# Reading a nanobody interface with a DUF721 protein

The target is a DUF721 domain-containing protein from Candidatus Cloacimonadota, or possibly one domain of it. Its site is a mostly helical surface with an adjoining loop. All structures and binding changes here come from computation, and none has been measured.

Target sequence: MTIFRYPAKPMALTQISYYGKRLALRLGGERYRGYICLYQNWKDVVGDLLAQKSYPLRFQDGILYVAVQNNSWQQELLLHKEEIIFKCVRACQQEIRDLLFYIRS

Starting nanobody: DVQLVESGGGLVQAGGSLRLSCAASGFTFSTAVMYWGRQAPGKGREWVSGITSPVNRTAYASSVKGRFTISRDNAKNTLYLQMNNLKPEDTALYYCVKETKVDGISLGSGLVAEYWGQGTQVTVSS

The predicted pose of the binder on its target:
């Protein structure tokens, strides 16, 4: 799900759009900009299927926290952890130290 | 026009080393995500290594991790691949690659490329 799409998952950023992205940057600074970009590009990073089963929760201190539906989808994401981080940095120019998962249905 | 010119390939014995270079022009190199790909005889093209810029992150195919090192010199518009402990399985035509963004349909799969160089041949004898 991206900024021009309406994600169904609960998070701090509902109804992400071009306008919402610009407003968040004014209010939240560079740390919030990093999270917004990562959320908006998540589908492009992990693909349609995994984006239906997971989403970025927050980005703090170089760590991207990701909600995942269950352990099976978590294991699939973990197998590709290095590639996911690479694609996130490619998409958002945001240094990422680690990718951590939480199970949330 | 995007131009990518690879050099530094050659014949080398197993266990040896080579350093590949790619001279880039026709685009803003310092912000481009760059890759090395290769094509072995009778096989499709495969991803070898990638490097982002200006925020640096590198990634490697499992078959070359620990042996190959990607680097870039943005002042010289040049991409490098240091290849150590070469194996006969590394024999391939090596390409410098500028990729376009794609959605993430294929985690960990083959290289998707917008622009390719002519390639430089690496041949590893046993």
């Amino acid at each position: 799900m991206t900024i021009f799409r309406y994600p169904a998952k609960p998070m701090a950023l509902t109804q992400i759009s071009y306008y919402g992205k610009r407003l968040a940057l004014r209010l939240g600074g560079e740390r919030y900009r990093g999270y917004i970009c990562l959320y908006q590009n998540w589908k492009d990073v992990v693909g349609d299927l995994l984006a239906q089963k997971s989403y970025p929760l927050r980005f703090q201190d170089g760590i991207l926290y990701v909600a995942v539906q269950n352990n099976s989808w978590q294991q699939e994401l973990l197998l590709h952890k290095e590639e996911i981080i690479f694609k996130c940095v490619r998409a958002c120019q945001q240094e990422i130290r680690d990718l951590l998962f939480y199970i949330r249905s | 026009d995007v131009q990518l010119v690879e050099s530094g390939g050659g014949l080398v014995q197993a266990g040896g080393s080579l350093r590949l270079s790619c001279a880039a022009s026709g685009f803003t190199f310092s912000t481009a995500v760059m890759y090395w790909g290769r094509q072995a005889p009778g096989k499709g093209r495969e991803w070898v290594s990638g490097i982002t810029s200006p925020v640096n992150r590198t990634a490697y195919a499992s078959s070359v991790k620990g042996r190959f090192t990607i680097s870039r010199d943005n002042a010289k518009n040049t991409l490098y691949l240091q290849m150590n402990n070469l194996k006969p399985e590394d024999t391939a035509l090596y390409y410098c690659v500028k990729e376009t963004k794609v959605d993430g349909i294929s985690l960990g799969s083959g290289l998707v490329a917008e622009y390719w160089g002519q390639g430089t041949q690496v041949t590893v004898s046993s």

Residues are numbered sequentially along each chain, without an antibody numbering scheme. On the target, hydrophobic I85, F86 and V89 lie among charged E82, E83, K87 and R90, followed by the loop from Q93 to I96. Every substitution is in the binder, and each trial is compared with the template, the best design so far.

## Trial 1: D103L, S106P, L107G, G108F

Should I expect these CDR3 substitutions to leave binding intact, or change it?

Prediction: Change it, for the worse. The template's L107 rests against target E83 and K87, while the other three positions contribute little contact. Glycine removes that side chain, and proline restricts the loop. The variant cannot be placed reliably, so its new contacts are unknown.

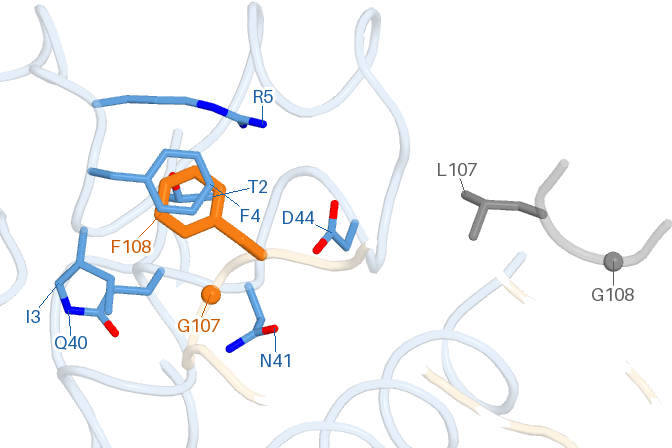
L107G and G108F overlaid on the template's pose near target Q40, N41 and D44, with old side chains gray, new ones orange and target residues blue. Each close-up shows one of several predicted models, with close polar atoms joined by dashes; the discussion ignores those that don't recur across predictions.

## Trial 2: Y35H, V55D, A59L, L107M

Is it true that this set would leave binding unaffected?

Prediction: No, binding would drop. Binder Y35 in CDR1 touches target F86 and hydrogen-bonds to R90, which a shorter histidine may not reach. In CDR2, V55D puts a negative charge near target V89 and E95. Both are plausible costs, but no dependable pose emerges to test them.

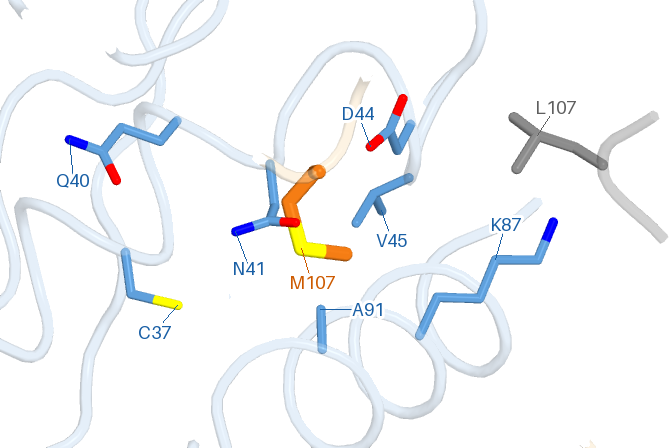
L107M overlaid on the template's pose, with target D44, V45 and K87.

## Trial 3: R57F

Does the binder bind the target better with R57F?

Prediction: No, worse. Binder R57 in CDR2 lies across target I85, F86 and V89 and hydrogen-bonds to the I96 backbone. Phenylalanine suits hydrophobic neighbors but cannot make that bond, which may matter in this template. The variant's placement is uncertain.

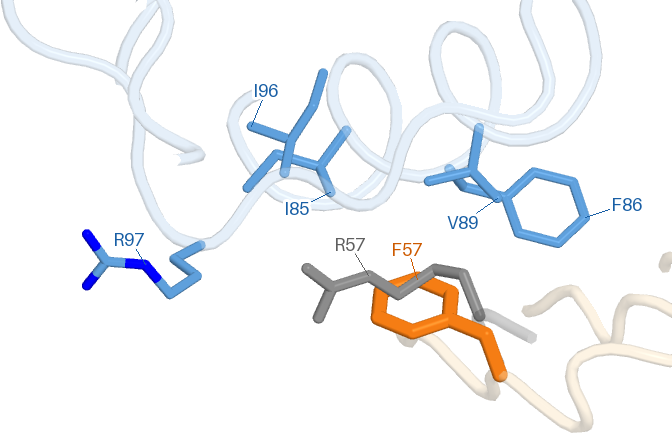
R57F with target I85, F86, V89 and I96.

## Trial 4: S53P, V55G, D103L, G108F

Does this variant represent an improvement in binding?

Prediction: No, a regression. The backbones of binder S53 and V55 both hydrogen-bond to target Q93. Proline and glycine could reshape this CDR2 turn, though the CDR3 substitutions may also contribute. No reliable complex is found.

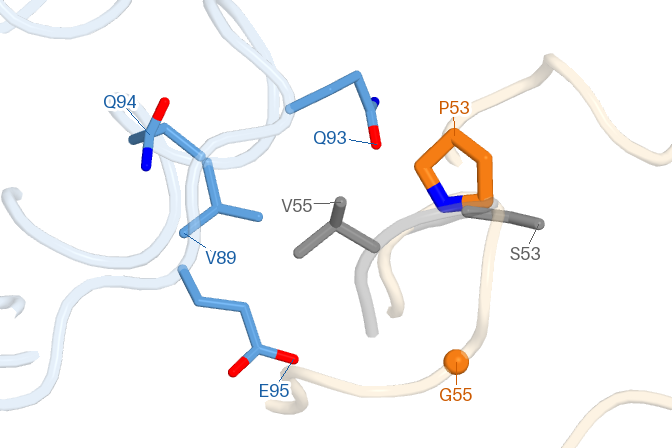
V55G and S53P overlaid on the template's pose, with target V89, Q93 and E95.

## Trial 5: G50R

Should I expect G50R to leave binding intact, or change it?

Prediction: Change it, for the worse. Binder G50 in CDR2 only grazes target F86. Arginine adds bulk there, and positive charge near target K87 and R90. Crowding or repulsion is a reasonable inference, although the pose is unresolved.

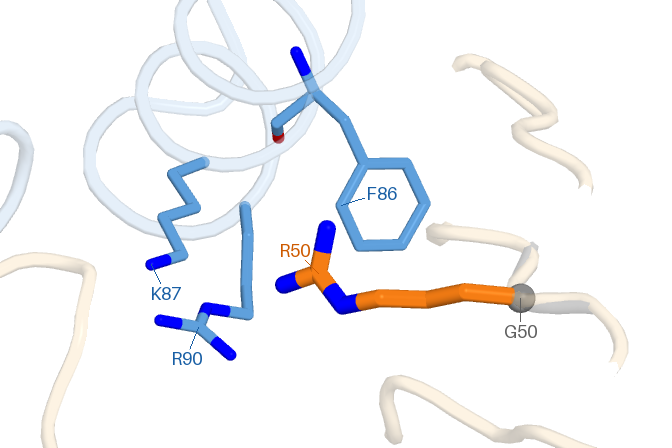
G50R overlaid on the template's pose, with target F86, K87 and R90.

## Trial 6: P54R, V55G, D103L

Is it true that these substitutions would leave binding unaffected?

Prediction: No, binding would drop. Binder P54 and V55 both lean on target Q93, and V55 also reaches V89 and E95. Replacing a rigid proline and a branched valine probably loosens the turn, but the new contacts cannot be established.

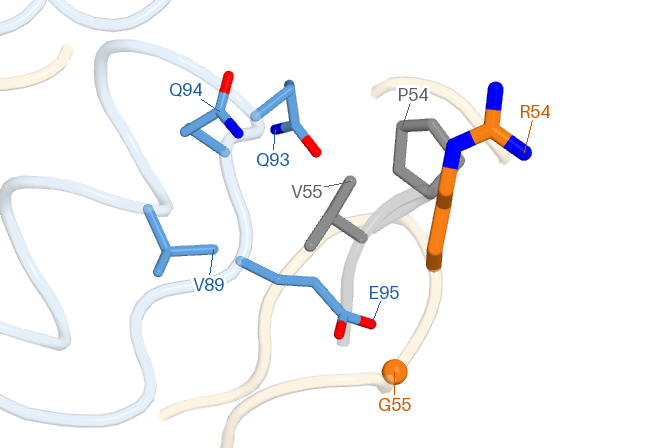
V55G and P54R overlaid on the template's pose, with target V89, Q93 and E95.

## Trial 7: E99Y, V102T, L107I

Does the binder bind the target better with these CDR3 substitutions?

Prediction: No, worse. Binder E99 forms a salt bridge with target R90, which neutral tyrosine cannot preserve. The other two substitutions are milder, so the lost charge is a likely cause, though it is not isolated and the pose is uncertain.

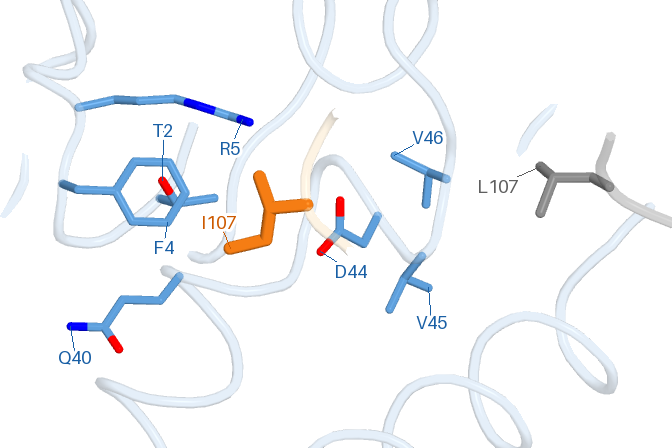
L107I overlaid on the template's pose, with target Q40, D44 and V45.

## Trial 8: R57I

Does the R57I variant represent an improvement in binding?

Prediction: No, a regression. Like phenylalanine, isoleucine cannot replace the hydrogen bond from binder R57 to the target's I96 backbone. No trustworthy pose results. Hydrophobicity at this position alone seems insufficient in the starting design.

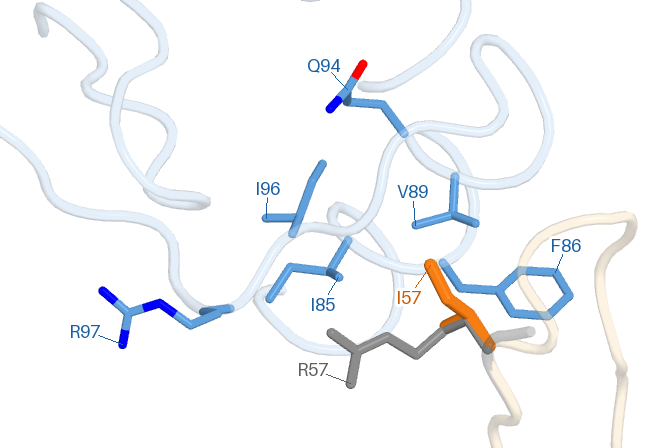
R57I overlaid on the template's pose, with target I85, F86, V89 and I96.

## Trial 9: E99D

Should I expect E99D to leave binding intact, or change it?

Prediction: Change it, for the better. Aspartate keeps the salt bridge to target R90, and the backbone of binder L107 gains a hydrogen bond to target E83. The side chain is one carbon shorter, which may let CDR3 settle more closely. E99D enters the template.

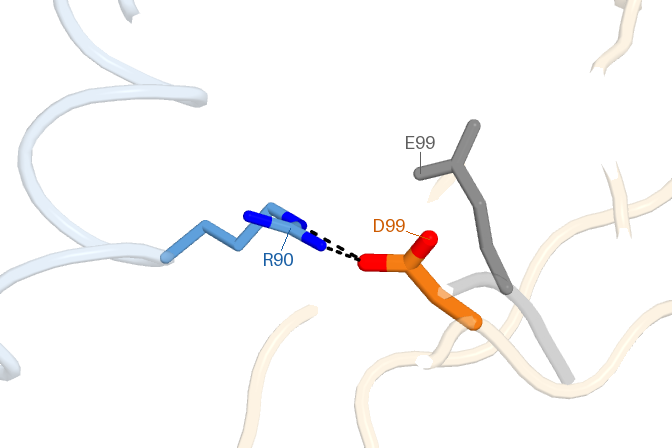
E99D with target R90.

## Trial 10: T52I, V55I, D99E, L107F

Is it true that this combination would leave binding unaffected?

Prediction: No, binding would drop sharply. D99E undoes the previous gain. The other substitutions add bulk where binder T52 meets target F86, V89 and R90, V55 meets V89 and Q93, and L107 meets E83, F86 and K87. Crowding is possible, but there is no firm pose to confirm it.

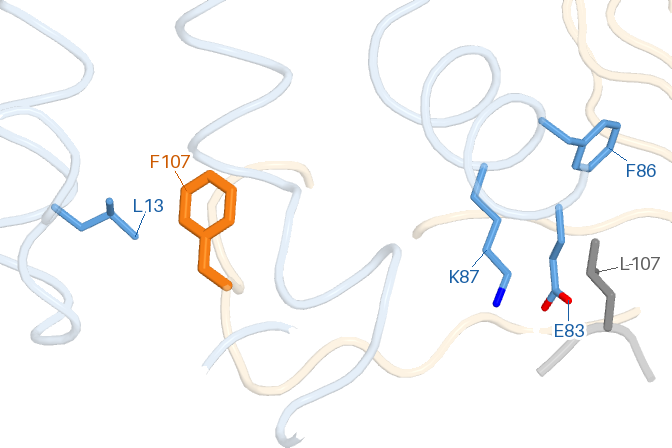
L107F overlaid on the template's pose, with target E83, F86 and K87.

## Trial 11: G50T, D99Q, V102D

Does the binder bind the target better with this set?

Prediction: No, much worse. Glutamine removes the charge that pairs binder D99 with target R90, and threonine adds bulk beside target F86. An acid at binder position 102, near R90, apparently does not compensate. The binding geometry is unclear.

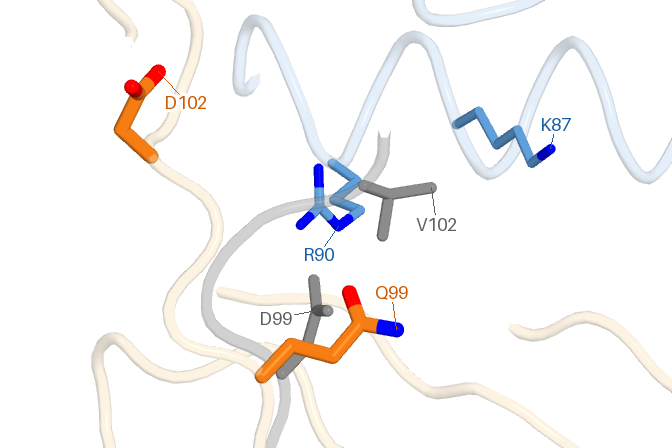
V102D and D99Q overlaid on the template's pose, with target K87 and R90.

## Trial 12: S53N, D99W, I105R, S106D

Does this variant represent an improvement in binding?

Prediction: No, a large regression. Tryptophan cannot keep the salt bridge to target R90. Binder I105, whose backbone bonds to target K87, becomes positive, while S106 becomes negative near target E83. Like charges may repel, but the variant cannot be placed with confidence.

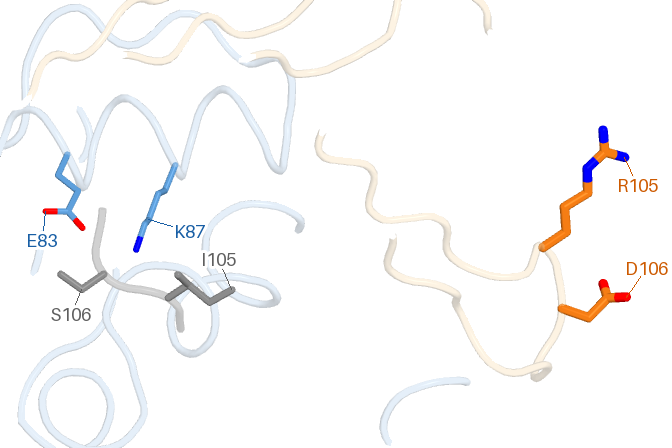
I105R and S106D overlaid on the template's pose, with target E83 and K87.

## Trial 13: Y35Q, T52L, D99G

Should I expect these substitutions to leave binding intact, or change it?

Prediction: Change it, much for the worse. All three binder positions contact target R90, and Y35 and T52 also touch F86. Removing both a ring and an acid probably strips support from this central patch, though no credible pose shows how.

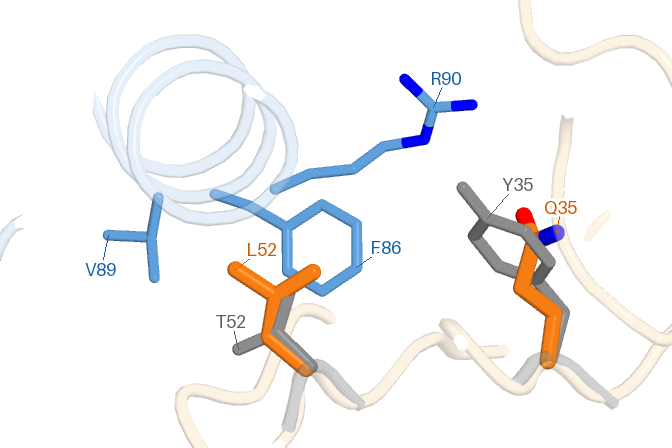
T52L and Y35Q overlaid on the template's pose, with target F86, V89 and R90.

## Trial 14: V55I, R57F, K101Y

Is it true that this trio would leave binding unaffected?

Prediction: No, binding would rise greatly. Binder K101 in CDR3 only brushes target R90, a like charge, whereas Y101 lies against R90 and A91. Binder F57 keeps arginine's contacts with target I85 and V89 and trades F86 for E95. Binder I55 retains the backbone bond to target Q93 but leaves V89.

The pose shifts. Framework W47 now meets target E82, E83 and F86, binder Y35 loses F86 and R90, and binder D103 is no longer close to the like charge of target D44. Since R57F alone is unfavorable in the starting design, its effect appears to depend on context. No single substitution can take the credit, and all three enter the template.

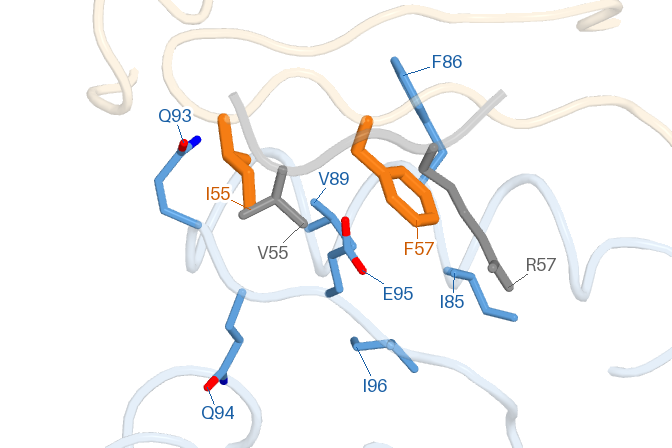
R57F and V55I with target I85, V89, Q93 and E95.

## Trial 15: V33Y, T52E, F57W, S106Q

Does the binder bind the target better with these substitutions?

Prediction: No, much worse. Binder V33 and T52 sit against target F86 and R90, and F57 against I85, V89 and E95. All three grow, and one gains a charge. The interface may be overfilled, but the pose is too uncertain to tell.

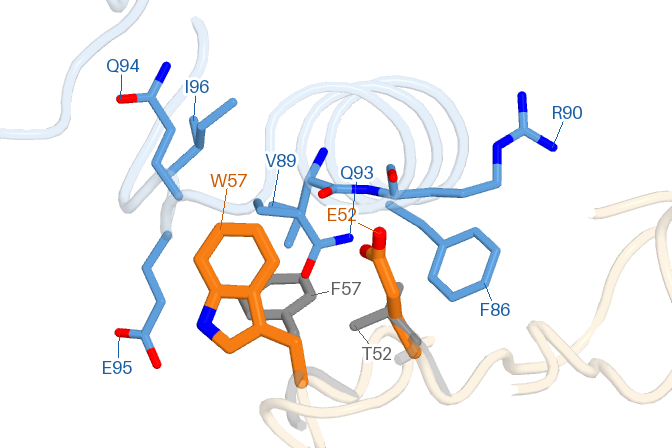
F57W and T52E overlaid on the template's pose, with target F86, V89, R90 and E95.

## Trial 16: T52S, F57G, A59S, D99F

Does this variant represent an improvement in binding?

Prediction: No, a large regression. The CDR2 substitutions reduce the nonpolar surface facing target I85, F86 and V89, while D99F removes the salt bridge to R90. Either loss could contribute, and no convincing pose remains.

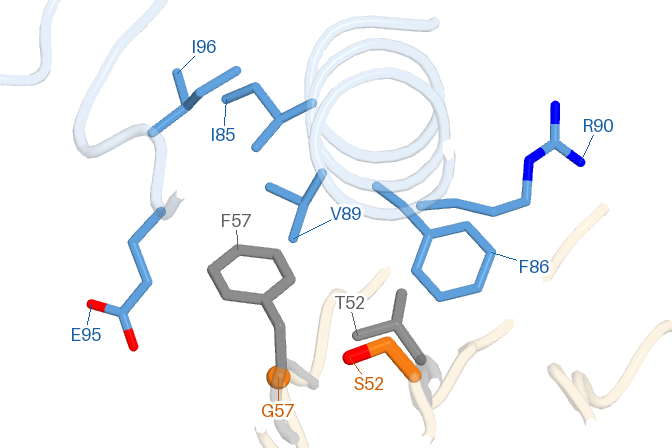
F57G and T52S overlaid on the template's pose, with target I85, F86, V89 and R90.

## Trial 17: S53T, V102E, D103N, I105V

Should I expect this set to leave binding intact, or change it?

Prediction: Change it, for the better. Binder T53 keeps the backbone bond to target Q93, and N103 now grazes Q93. Positions 102 and 105 make no lasting contact before or after. As the pose shifts, binder I55 reaches target V89 and Y101 hydrogen-bonds to target D44. The benefit seems indirect, and all four substitutions enter the template.

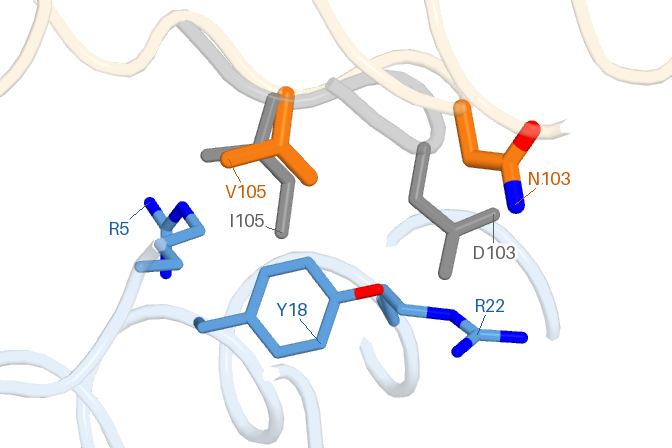
I105V and D103N with target R5, Y18 and R22, the previous binder overlaid on the new pose.

## Trial 18: S106W

Is it true that S106W would leave binding unaffected?

Prediction: No, binding would drop sharply. Binder S106 has no persistent contact, whereas tryptophan presses against target D44. The pose moves, binder Y101 loses its bond to D44, and T52 and I55 both leave target V89. The bulky ring appears to gain its contact at the expense of more useful ones.

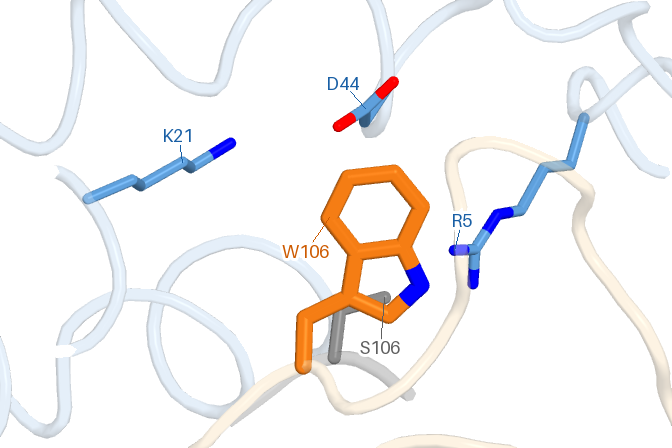
S106W with target R5, K21 and D44, the previous binder overlaid on the new pose.

## What this target wants from a binder

The best design comes from trial 17 and carries S53T, V55I, R57F, E99D, K101Y, V102E, D103N and I105V. It is predicted to bind far better than the start, with a confidently modelled interface.

Final nanobody: DVQLVESGGGLVQAGGSLRLSCAASGFTFSTAVMYWGRQAPGKGREWVSGITTPINFTAYASSVKGRFTISRDNAKNTLYLQMNNLKPEDTALYYCVKDTYENGVSLGSGLVAEYWGQGTQVTVSS

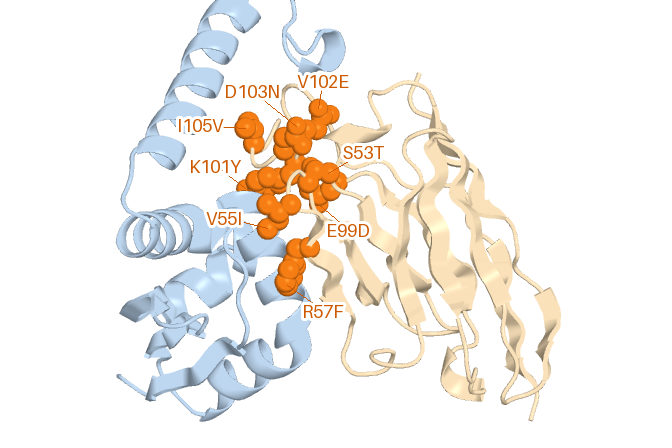
The final complex, with the target pale blue, the binder pale orange and side chains that differ from the start as orange spheres.

The predictions favor nonpolar cover for target I85, F86 and V89. Binder V33, T52 and A59 supply compact side chains, alongside the larger W47, I55 and F57, though F57 is favored only in combination. The CDR2 turn from 53 to 55 holds target Q93, chiefly through backbone hydrogen bonds, and framework K65 pairs with target E82.

At target R90, the predictions favor a short acid at binder position 99, the only gain traced to a single substitution. The best design adds a tyrosine at 101, whose ring lies against R90 and A91 and whose hydroxyl can bond to target D44.

They disfavor arginine at binder position 50 and tryptophan at 106. Variants that remove the acid at 99 or put glycine at 55 also fare poorly, although those substitutions always come with others. A new contact is worth pursuing only if the modelled pose keeps its hold on the rest of the site.